# Antibody Fv variants against a Nostocaceae BRO-N domain-containing protein

Target, BRO-N domain-containing protein: MSDLSVFVFESQQVRFVGTPEKPEWVAADVCAILEIKNPNDALGSFDEDERGLANVYTPVDDNPQGQEMLTVTEAGLNKHFSLSL

Starting Fv, numbered sequentially along each chain: VH: QVQLQQSGPRLVRPSQTLSLTCAISGDSVSKDYTVWSWIRQSPSRGLEWLGRTFYLKSWRNDYAVSVKSRITVNPDTSRNQFTLQLNSVTPEDTALYYCARSQIIVSPDDNNAFDYWGQGTLVTVSS VL: QSALTQPASVSGSPGQSITISCTGTSSDVGTYGYVNWYQQHPDKAPKVLLYENNKRASGVSSRFSGSKSGNTASLTISGLQAEDQADYHCSSFTGNGGYVFGGGTKLTVL

Predicted complex (target, then binder):
Amino acid sequence: MSDLSVFVFESQQVRFVGTPEKPEWVAADVCAILEIKNPNDALGSFDEDERGLANVYTPVDDNPQGQEMLTVTEAGLNKHFSLSL
Amino acid sequence: QVQLQQSGPRLVRPSQTLSLTCAISGDSVSKDYTVWSWIRQSPSRGLEWLGRTFYLKSWRNDYAVSVKSRITVNPDTSRNQFTLQLNSVTPEDTALYYCARSQIIVSPDDNNAFDYWGQGTLVTVSS
Amino acid sequence: QSALTQPASVSGSPGQSITISCTGTSSDVGTYGYVNWYQQHPDKAPKVLLYENNKRASGVSSRFSGSKSGNTASLTISGLQAEDQADYHCSSFTGNGGYVFGGGTKLTVL
């Protein structure tokens, strides 16, 4: 499976790692856009269906660079941030 | 300040179970997104990651393929520690064992390096 | 998962620069992993130097730098000092919740 998808919100990038049927977004990107200073506290109350874990790969030339990152589901975005992407 | 203090026997006979404990101060074993690992070091194999435990809504474990059939890593929230059990040891399990902390990337400033390590426990597996 | 390949030893004189290589495979360094670097003095636990290939951990001198190209990551130490004499280890995430380390490089400062 393939290239990293990136959405733009208010001139900032948010990495997409889910599927069209189960959208997920990189939590760090969402928190950066929303200027959340304590992501652990903000995300700590999320339910199991509102958070995920994924290997996130950033394209860098021909050498993608991946790391394990927390994701936020569409349900999490809608419920806790009132945000639809 | 976070400190990891290891304890456990230093000599184990072949076929027995190696059991080590890592006591945590300055942090909580059940802290979300915080990952607790066991890593060992030997002259012939260098550093070798063995397994981890972490809490993300529920307790989760991942183990290295090489030891997956023999390893268990358990948290103990009441004592704020986590343990390693490695069954059916052989002399090839002789090594310096470390516990270490890392994390899941949640915010832009996070990284996955092992930032705190225990002092190490040299375990010899010998008759 | 195979260990990452590092030279067994490297040496240099005070003030010189040296580079330690770390070569992996498509399932770790080369294609899909950020590389971390650790310094280990004798009888001590490893200490993180670099993360995400080239970012310095807090308190780490700007003499330490890193890069990655293809399947190979590099740690460069400029202006060598006596206290740099140590073992150096690279590591990469494997994508299955696991980690792989290099075999380690002993740096001798002459």

All binding outcomes were computed from predicted structures, and nothing was measured.

## CDR-H3 and CDR-L1

In round 1, heavy-chain p.Val106Pro + p.Ser107Thr was predicted to be highly detrimental to binding, and the starting design remained the incumbent. Both original residues had rested against target Pro39, and Val106 also met target Leu70 and formed a backbone hydrogen bond with target Ala28. The variant could not be placed reliably. Proline may have distorted the loop, although the two mutations were not separated.

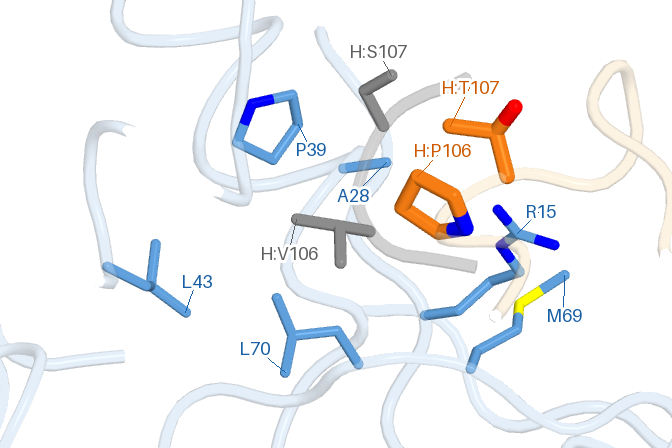
Heavy-chain p.Val106Pro + p.Ser107Thr, with old side chains in gray, new ones in orange and target residues, including Ala28, Pro39 and Leu70, in blue. These views use one predicted model apiece and draw its polar contacts as dashes; the description keeps to bonds found in a majority of the models.

Given light-chain p.Gly30Arg + p.Tyr99Ser, the round 2 variant was expected to surpass the incumbent in binding, and it was carried forward. Gly30 had only grazed target Asn63, whereas Arg30 lay against target Tyr57, an aromatic partner suited to arginine's flat, charged end. Position 99 made no persistent contact in either form. Heavy-chain Asn112 also gained a hydrogen bond to the backbone of target Glu68, so the source of the improvement was uncertain.

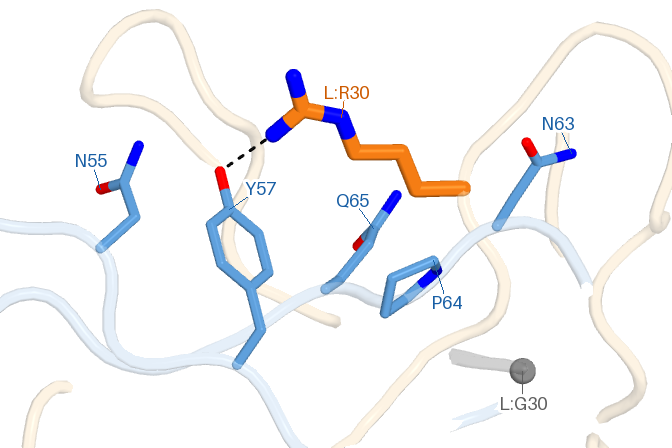
Light-chain p.Gly30Arg near target Tyr57 and Asn63, with the old binder superimposed on the new pose.

Carrying light-chain p.Tyr32Asn + p.Tyr34Phe, the round 3 design was modelled as a stronger binder and became the incumbent. Tyr32 had by then no stable contact, while Asn32 hydrogen-bonded to target Asn63 and the backbones of Pro64 and Gly66. Phe34 kept its predecessor's contact with target Gln67 and added Thr58, Val60, Gln65 and a backbone bond to Gly66. This closer fit apparently outweighed heavy-chain losses, including the backbone bond from Ile105 to target Glu68.

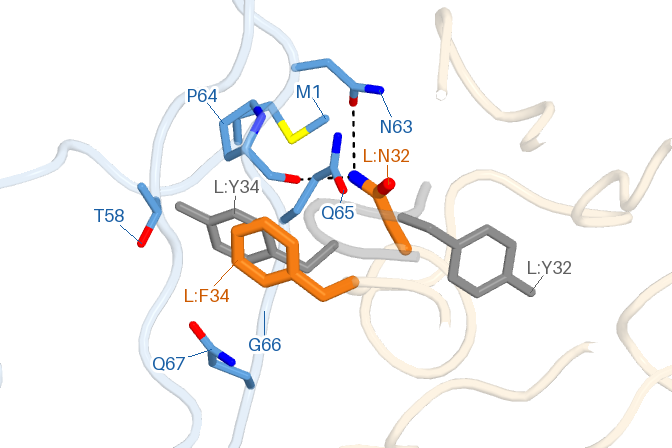
Light-chain p.Tyr32Asn + p.Tyr34Phe beside target Thr58 and Asn63 through Gln67.

## CDR-H2 and the target strand around Glu68

Applied in round 4, heavy-chain p.Arg52Pro + p.Ser107Asn was predicted to harm binding severely and was discarded. Arg52 had formed a salt bridge with target Glu68, and Ser107 had touched target Pro39. No dependable complex emerged. Removing the charge while introducing a rigid proline was a plausible cause, but Asn107 could have contributed.

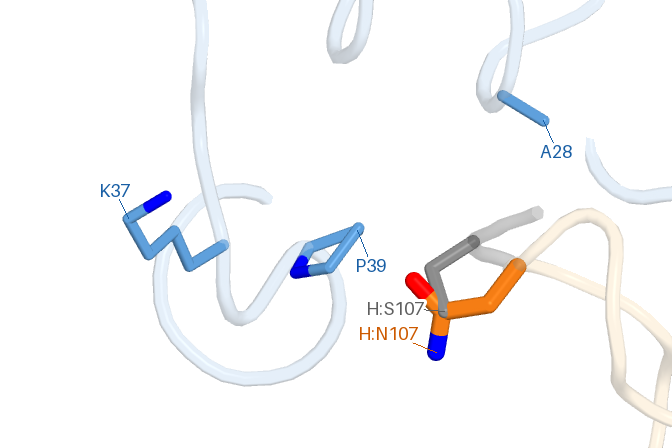
Heavy-chain p.Ser107Asn with target Ala28, Lys37 and Pro39.

Round 5 compared heavy-chain p.Leu56Met + light-chain p.Phe93Tyr with the incumbent: predicted binding was better, and both were kept. The flexible Met56 retained leucine's contacts with target Arg51, Leu53 and Leu70 and also reached Gly52. Tyr93 preserved the ring's contacts with target Asn55, Gln67 and Glu68 and added a hydrogen bond to Glu68. Either gain might have offset the lost contact between heavy-chain Lys57 and target Asp47.

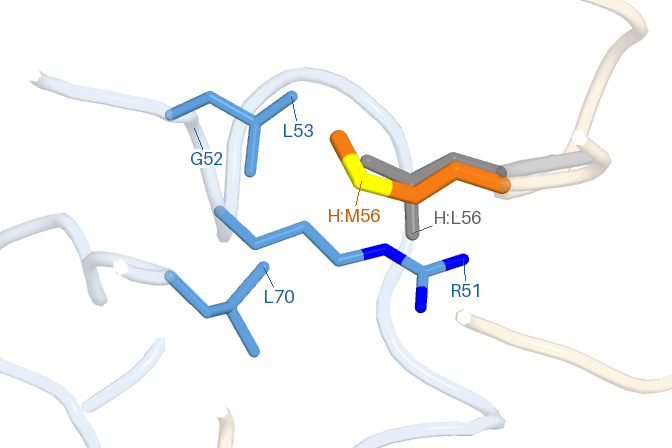
Heavy-chain p.Leu56Met with target Arg51, Gly52, Leu53 and Leu70.

Given heavy-chain p.Ile105Trp + light-chain p.Asn32Asp, the round 6 variant was expected to fall far short of the incumbent and was dropped. Ile105 had lain against target Gln67 and Met69, its backbone bonded to Leu70, while Asn32 had bonded to target Asn63, Pro64 and Gly66. The new binding geometry was unresolved. Tryptophan may have been too bulky, and aspartate lacked asparagine's side-chain hydrogen-bond donor.

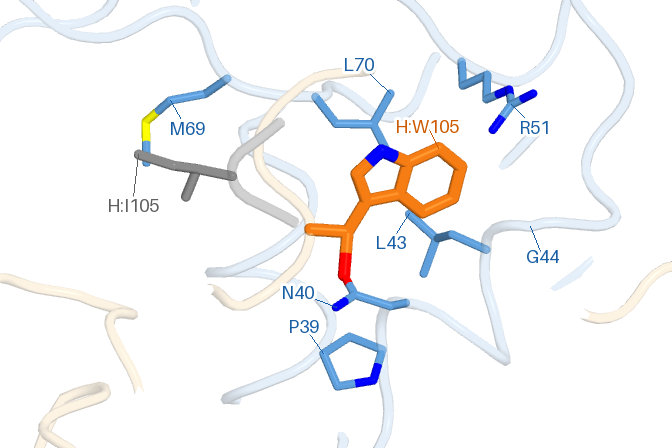
Heavy-chain p.Ile105Trp with target residues including Pro39, Met69 and Leu70.

## CDR-H1 and the light-chain contacts near Gln67

Carrying heavy-chain p.Tyr33His + light-chain p.Glu52Asp, the round 7 design was predicted to bind much like the incumbent, which stayed. His33 kept tyrosine's hydrogen bond to target Arg51 and contacts with Leu43 and Leu70, but lost Gly44 and exchanged a bond to the Leu43 backbone for one to Asn40. The shorter Asp52 still bonded to target Gln67. Gains elsewhere included a salt bridge from heavy-chain Asp32 to target Arg51.

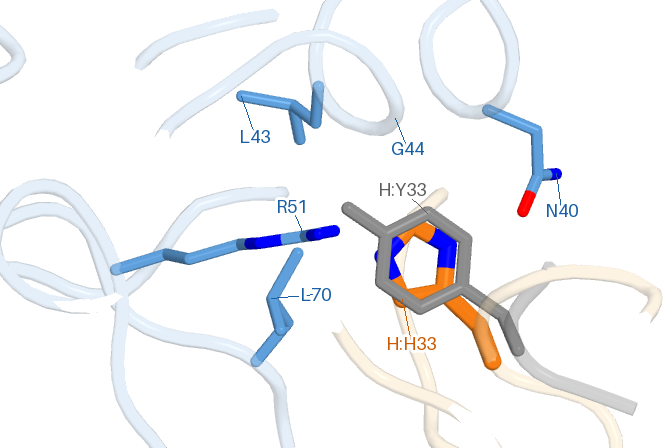
Heavy-chain p.Tyr33His with target Asn40, Leu43, Gly44, Arg51 and Leu70.

Round 8 set heavy-chain p.Tyr33Leu + light-chain p.Tyr93Ser against the incumbent: computed binding was about equivalent, and neither was adopted. Leu33 retained only target Leu70, and Ser93 lost its hold on target Asn55, Gln67 and Glu68. Heavy-chain Asp32 and Lys57 gained contacts with target Arg51 and Asp47, respectively. These may have compensated, or the two tyrosines mattered less than their contacts suggested.

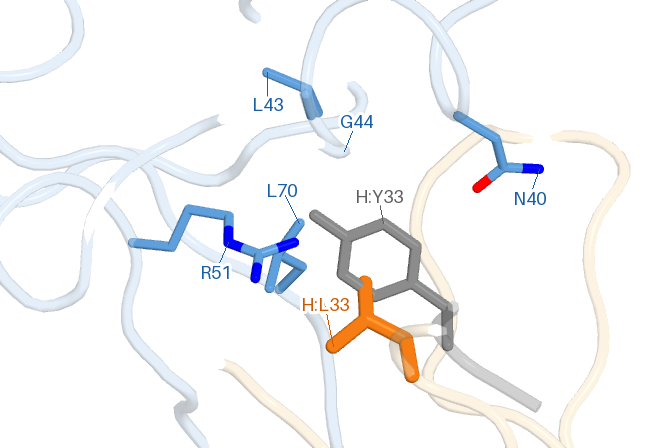
Heavy-chain p.Tyr33Leu with target Asn40, Leu43, Gly44, Arg51 and Leu70.

## The hydrophobic centre and its rim

In round 9, heavy-chain p.Ser107Gly + light-chain p.Gly33Leu was predicted to benefit binding, and the pair was retained. Gly107 gave up serine's packing against target Pro39 and only brushed it and Ala28. Leu33 turned a marginal contact with target Gly66 into a firm one, and light-chain Glu52 settled against target Gln67. Better light-chain packing or added freedom in CDR-H3 could have explained the gain.

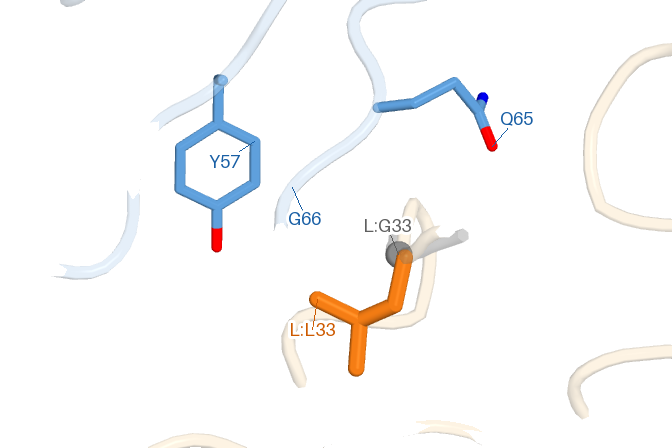
Light-chain p.Gly33Leu with target Tyr57, Gln65 and Gly66.

Given heavy-chain p.Phe54Ser + p.Val106Ser, the round 10 variant was expected to bind far more weakly, leaving the incumbent in place. Ser54 lost the ring's contact with target Leu53. Ser106 kept target Ala28 and Leu70 and hydrogen-bonded to Asn40, but no longer covered Pro39. The salt bridge from heavy-chain Arg60 to target Glu48 also disappeared. Small polar side chains seemed poor substitutes on this nonpolar surface.

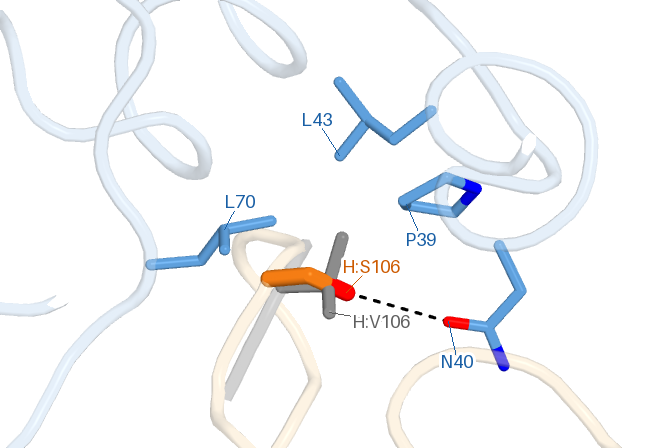
Heavy-chain p.Val106Ser with target Pro39, Asn40, Leu43 and Leu70.

Carrying heavy-chain p.Gln103Asn + light-chain p.Arg30Phe, the round 11 design was modelled as little different in binding and was not taken forward. Position 103 lost a faint contact with target Asn40, and Phe30 did not maintain arginine's contact with target Tyr57. Light-chain Thr31 gained contacts with target Asn63 and Gln65 as other light-chain contacts lapsed, suggesting a roughly even exchange.

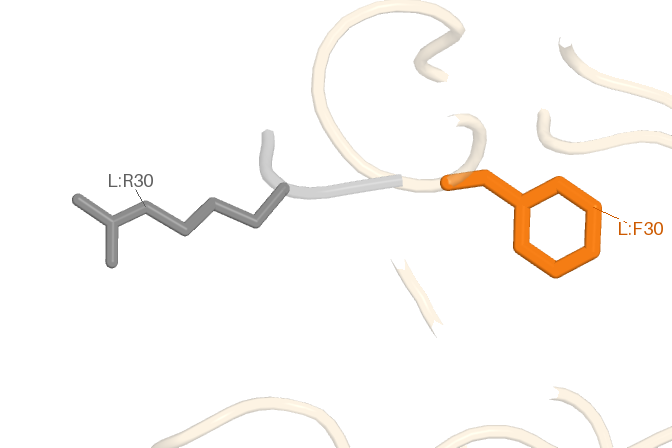
Light-chain p.Arg30Phe, with the old binder superimposed on the new pose and no target residue near enough to draw.

Round 12 compared heavy-chain p.Phe54Tyr + p.Asp110Ile with the incumbent: predicted binding was far worse, and the pair was rejected. Unlike phenylalanine, Tyr54 scarcely reached target Leu53, while position 110 remained at the fringe of target Asn40. Losses elsewhere included the backbone bond from heavy-chain Val106 to target Ala28. The added hydroxyl may have displaced the ring, or Ile110 may have reshaped CDR-H3.

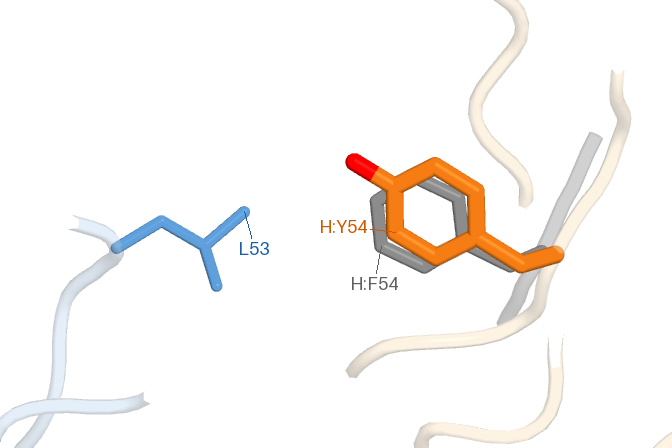
Heavy-chain p.Phe54Tyr with target Leu53.

Applied in round 13, heavy-chain p.Met56Leu + p.Ile105Thr was predicted to be strongly detrimental and was not kept. Leu56 held target Leu53 but lost Arg51, Gly52 and Leu70. Thr105 kept target Met69 and Leu70 and added hydrogen bonds to Gln67 and the Glu68 backbone, while heavy-chain Tyr33 lost packing against target Leu43 and Gly44. Because earlier incumbents had carried Leu56, the smaller, more polar Thr105 was the likelier cause, although it was not tested alone.

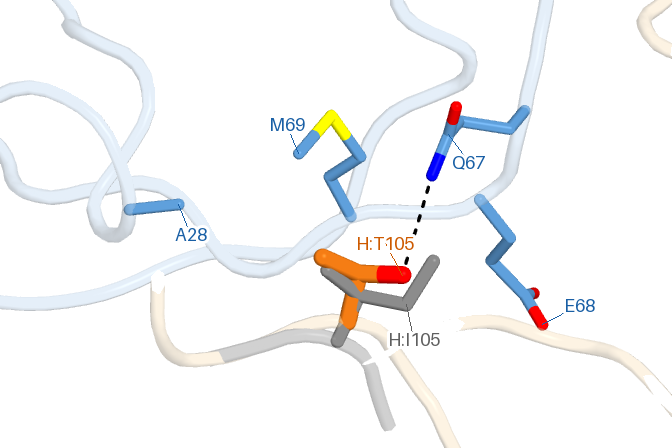
Heavy-chain p.Ile105Thr with target Ala28, Gln67, Glu68 and Met69.

Given heavy-chain p.Asp32Pro + p.Ile104Thr, the round 14 variant was expected roughly to equal the incumbent, which was retained. Pro32 rested on target Gly44, which aspartate had only skimmed, and Thr104 kept target Leu70 but lost Leu53. Target Arg51 lost a hydrogen bond to heavy-chain Tyr33 and gained one to the backbone of heavy-chain Met56. Threonine's branched shape may have preserved enough of isoleucine's packing here.

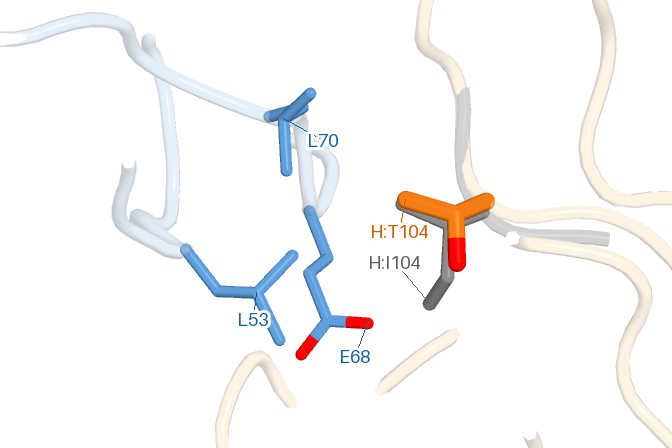
Heavy-chain p.Ile104Thr with target Leu53, Glu68 and Leu70.

Carrying heavy-chain p.Pro108Asp + light-chain p.Asn32Leu, the round 15 design was predicted to be a much weaker binder and was set aside. Pro108 had sat against target Ala28 and Ala32, whereas Asp108 brought a like charge close to target Asp29. Leu32 lost asparagine's bonds to target Asn63 and Gly66 and only grazed Gln65. The binder shifted, and light-chain Phe34 lost several contacts. Both repulsion and lost hydrogen bonds plausibly contributed.

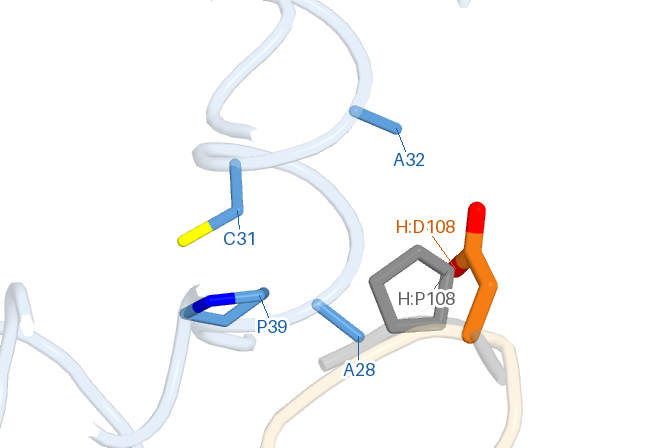
Heavy-chain p.Pro108Asp with target Ala28, Cys31, Ala32 and Pro39.

## The whole interface

The round 9 design was the overall best, with a confidently modelled interface and far better predicted binding than the start. It combined heavy-chain p.Leu56Met + p.Ser107Gly with light-chain p.Gly30Arg + p.Tyr32Asn + p.Gly33Leu + p.Tyr34Phe + p.Phe93Tyr + p.Tyr99Ser.

Final Fv: VH: QVQLQQSGPRLVRPSQTLSLTCAISGDSVSKDYTVWSWIRQSPSRGLEWLGRTFYMKSWRNDYAVSVKSRITVNPDTSRNQFTLQLNSVTPEDTALYYCARSQIIVGPDDNNAFDYWGQGTLVTVSS VL: QSALTQPASVSGSPGQSITISCTGTSSDVRTNLFVNWYQQHPDKAPKVLLYENNKRASGVSSRFSGSKSGNTASLTISGLQAEDQADYHCSSYTGNGGSVFGGGTKLTVL

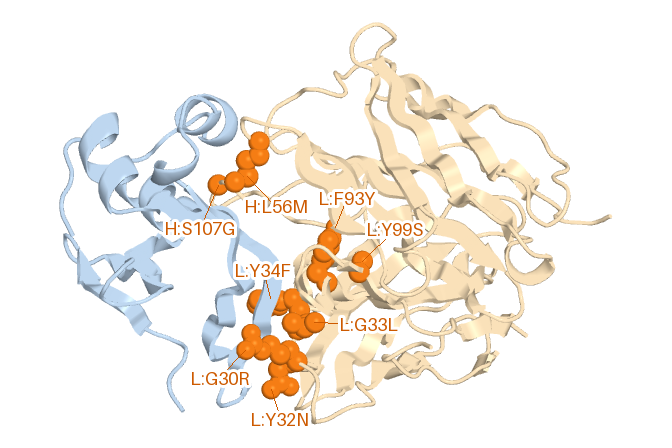
The final complex, with the target in pale blue, the binder in pale orange and side chains differing from the start as orange spheres.

Because mutations came in pairs, preferences at single positions remained inferences. In the heavy chain, the predictions favored nonpolar side chains: Phe54 and Met56 at target Leu53, Ile105 and Val106 across target Met69, Leu70 and Pro39, and Pro108 on target Ala28 and Ala32. Backbone bonds anchored CDR-H3, which accommodated glycine at 107, while heavy-chain Arg52, Lys57 and Arg60 paired with target Glu68, Asp47 and Glu48, respectively. In the light chain, they favored a small hydrogen-bonding Asn32 followed by hydrophobic Leu33 and Phe34, along target Asn63 to Gln67.

Heavy-chain positions 32, 33, 103 and 104 and light-chain positions 30, 52 and 93 appeared more permissive. The predictions disfavored variants with proline at heavy-chain 52 or 106, hydroxyl-bearing residues at heavy-chain 54, 105 or 106, tryptophan at heavy-chain 105, an acid near target Asp29, or aspartate or leucine in place of light-chain Asn32.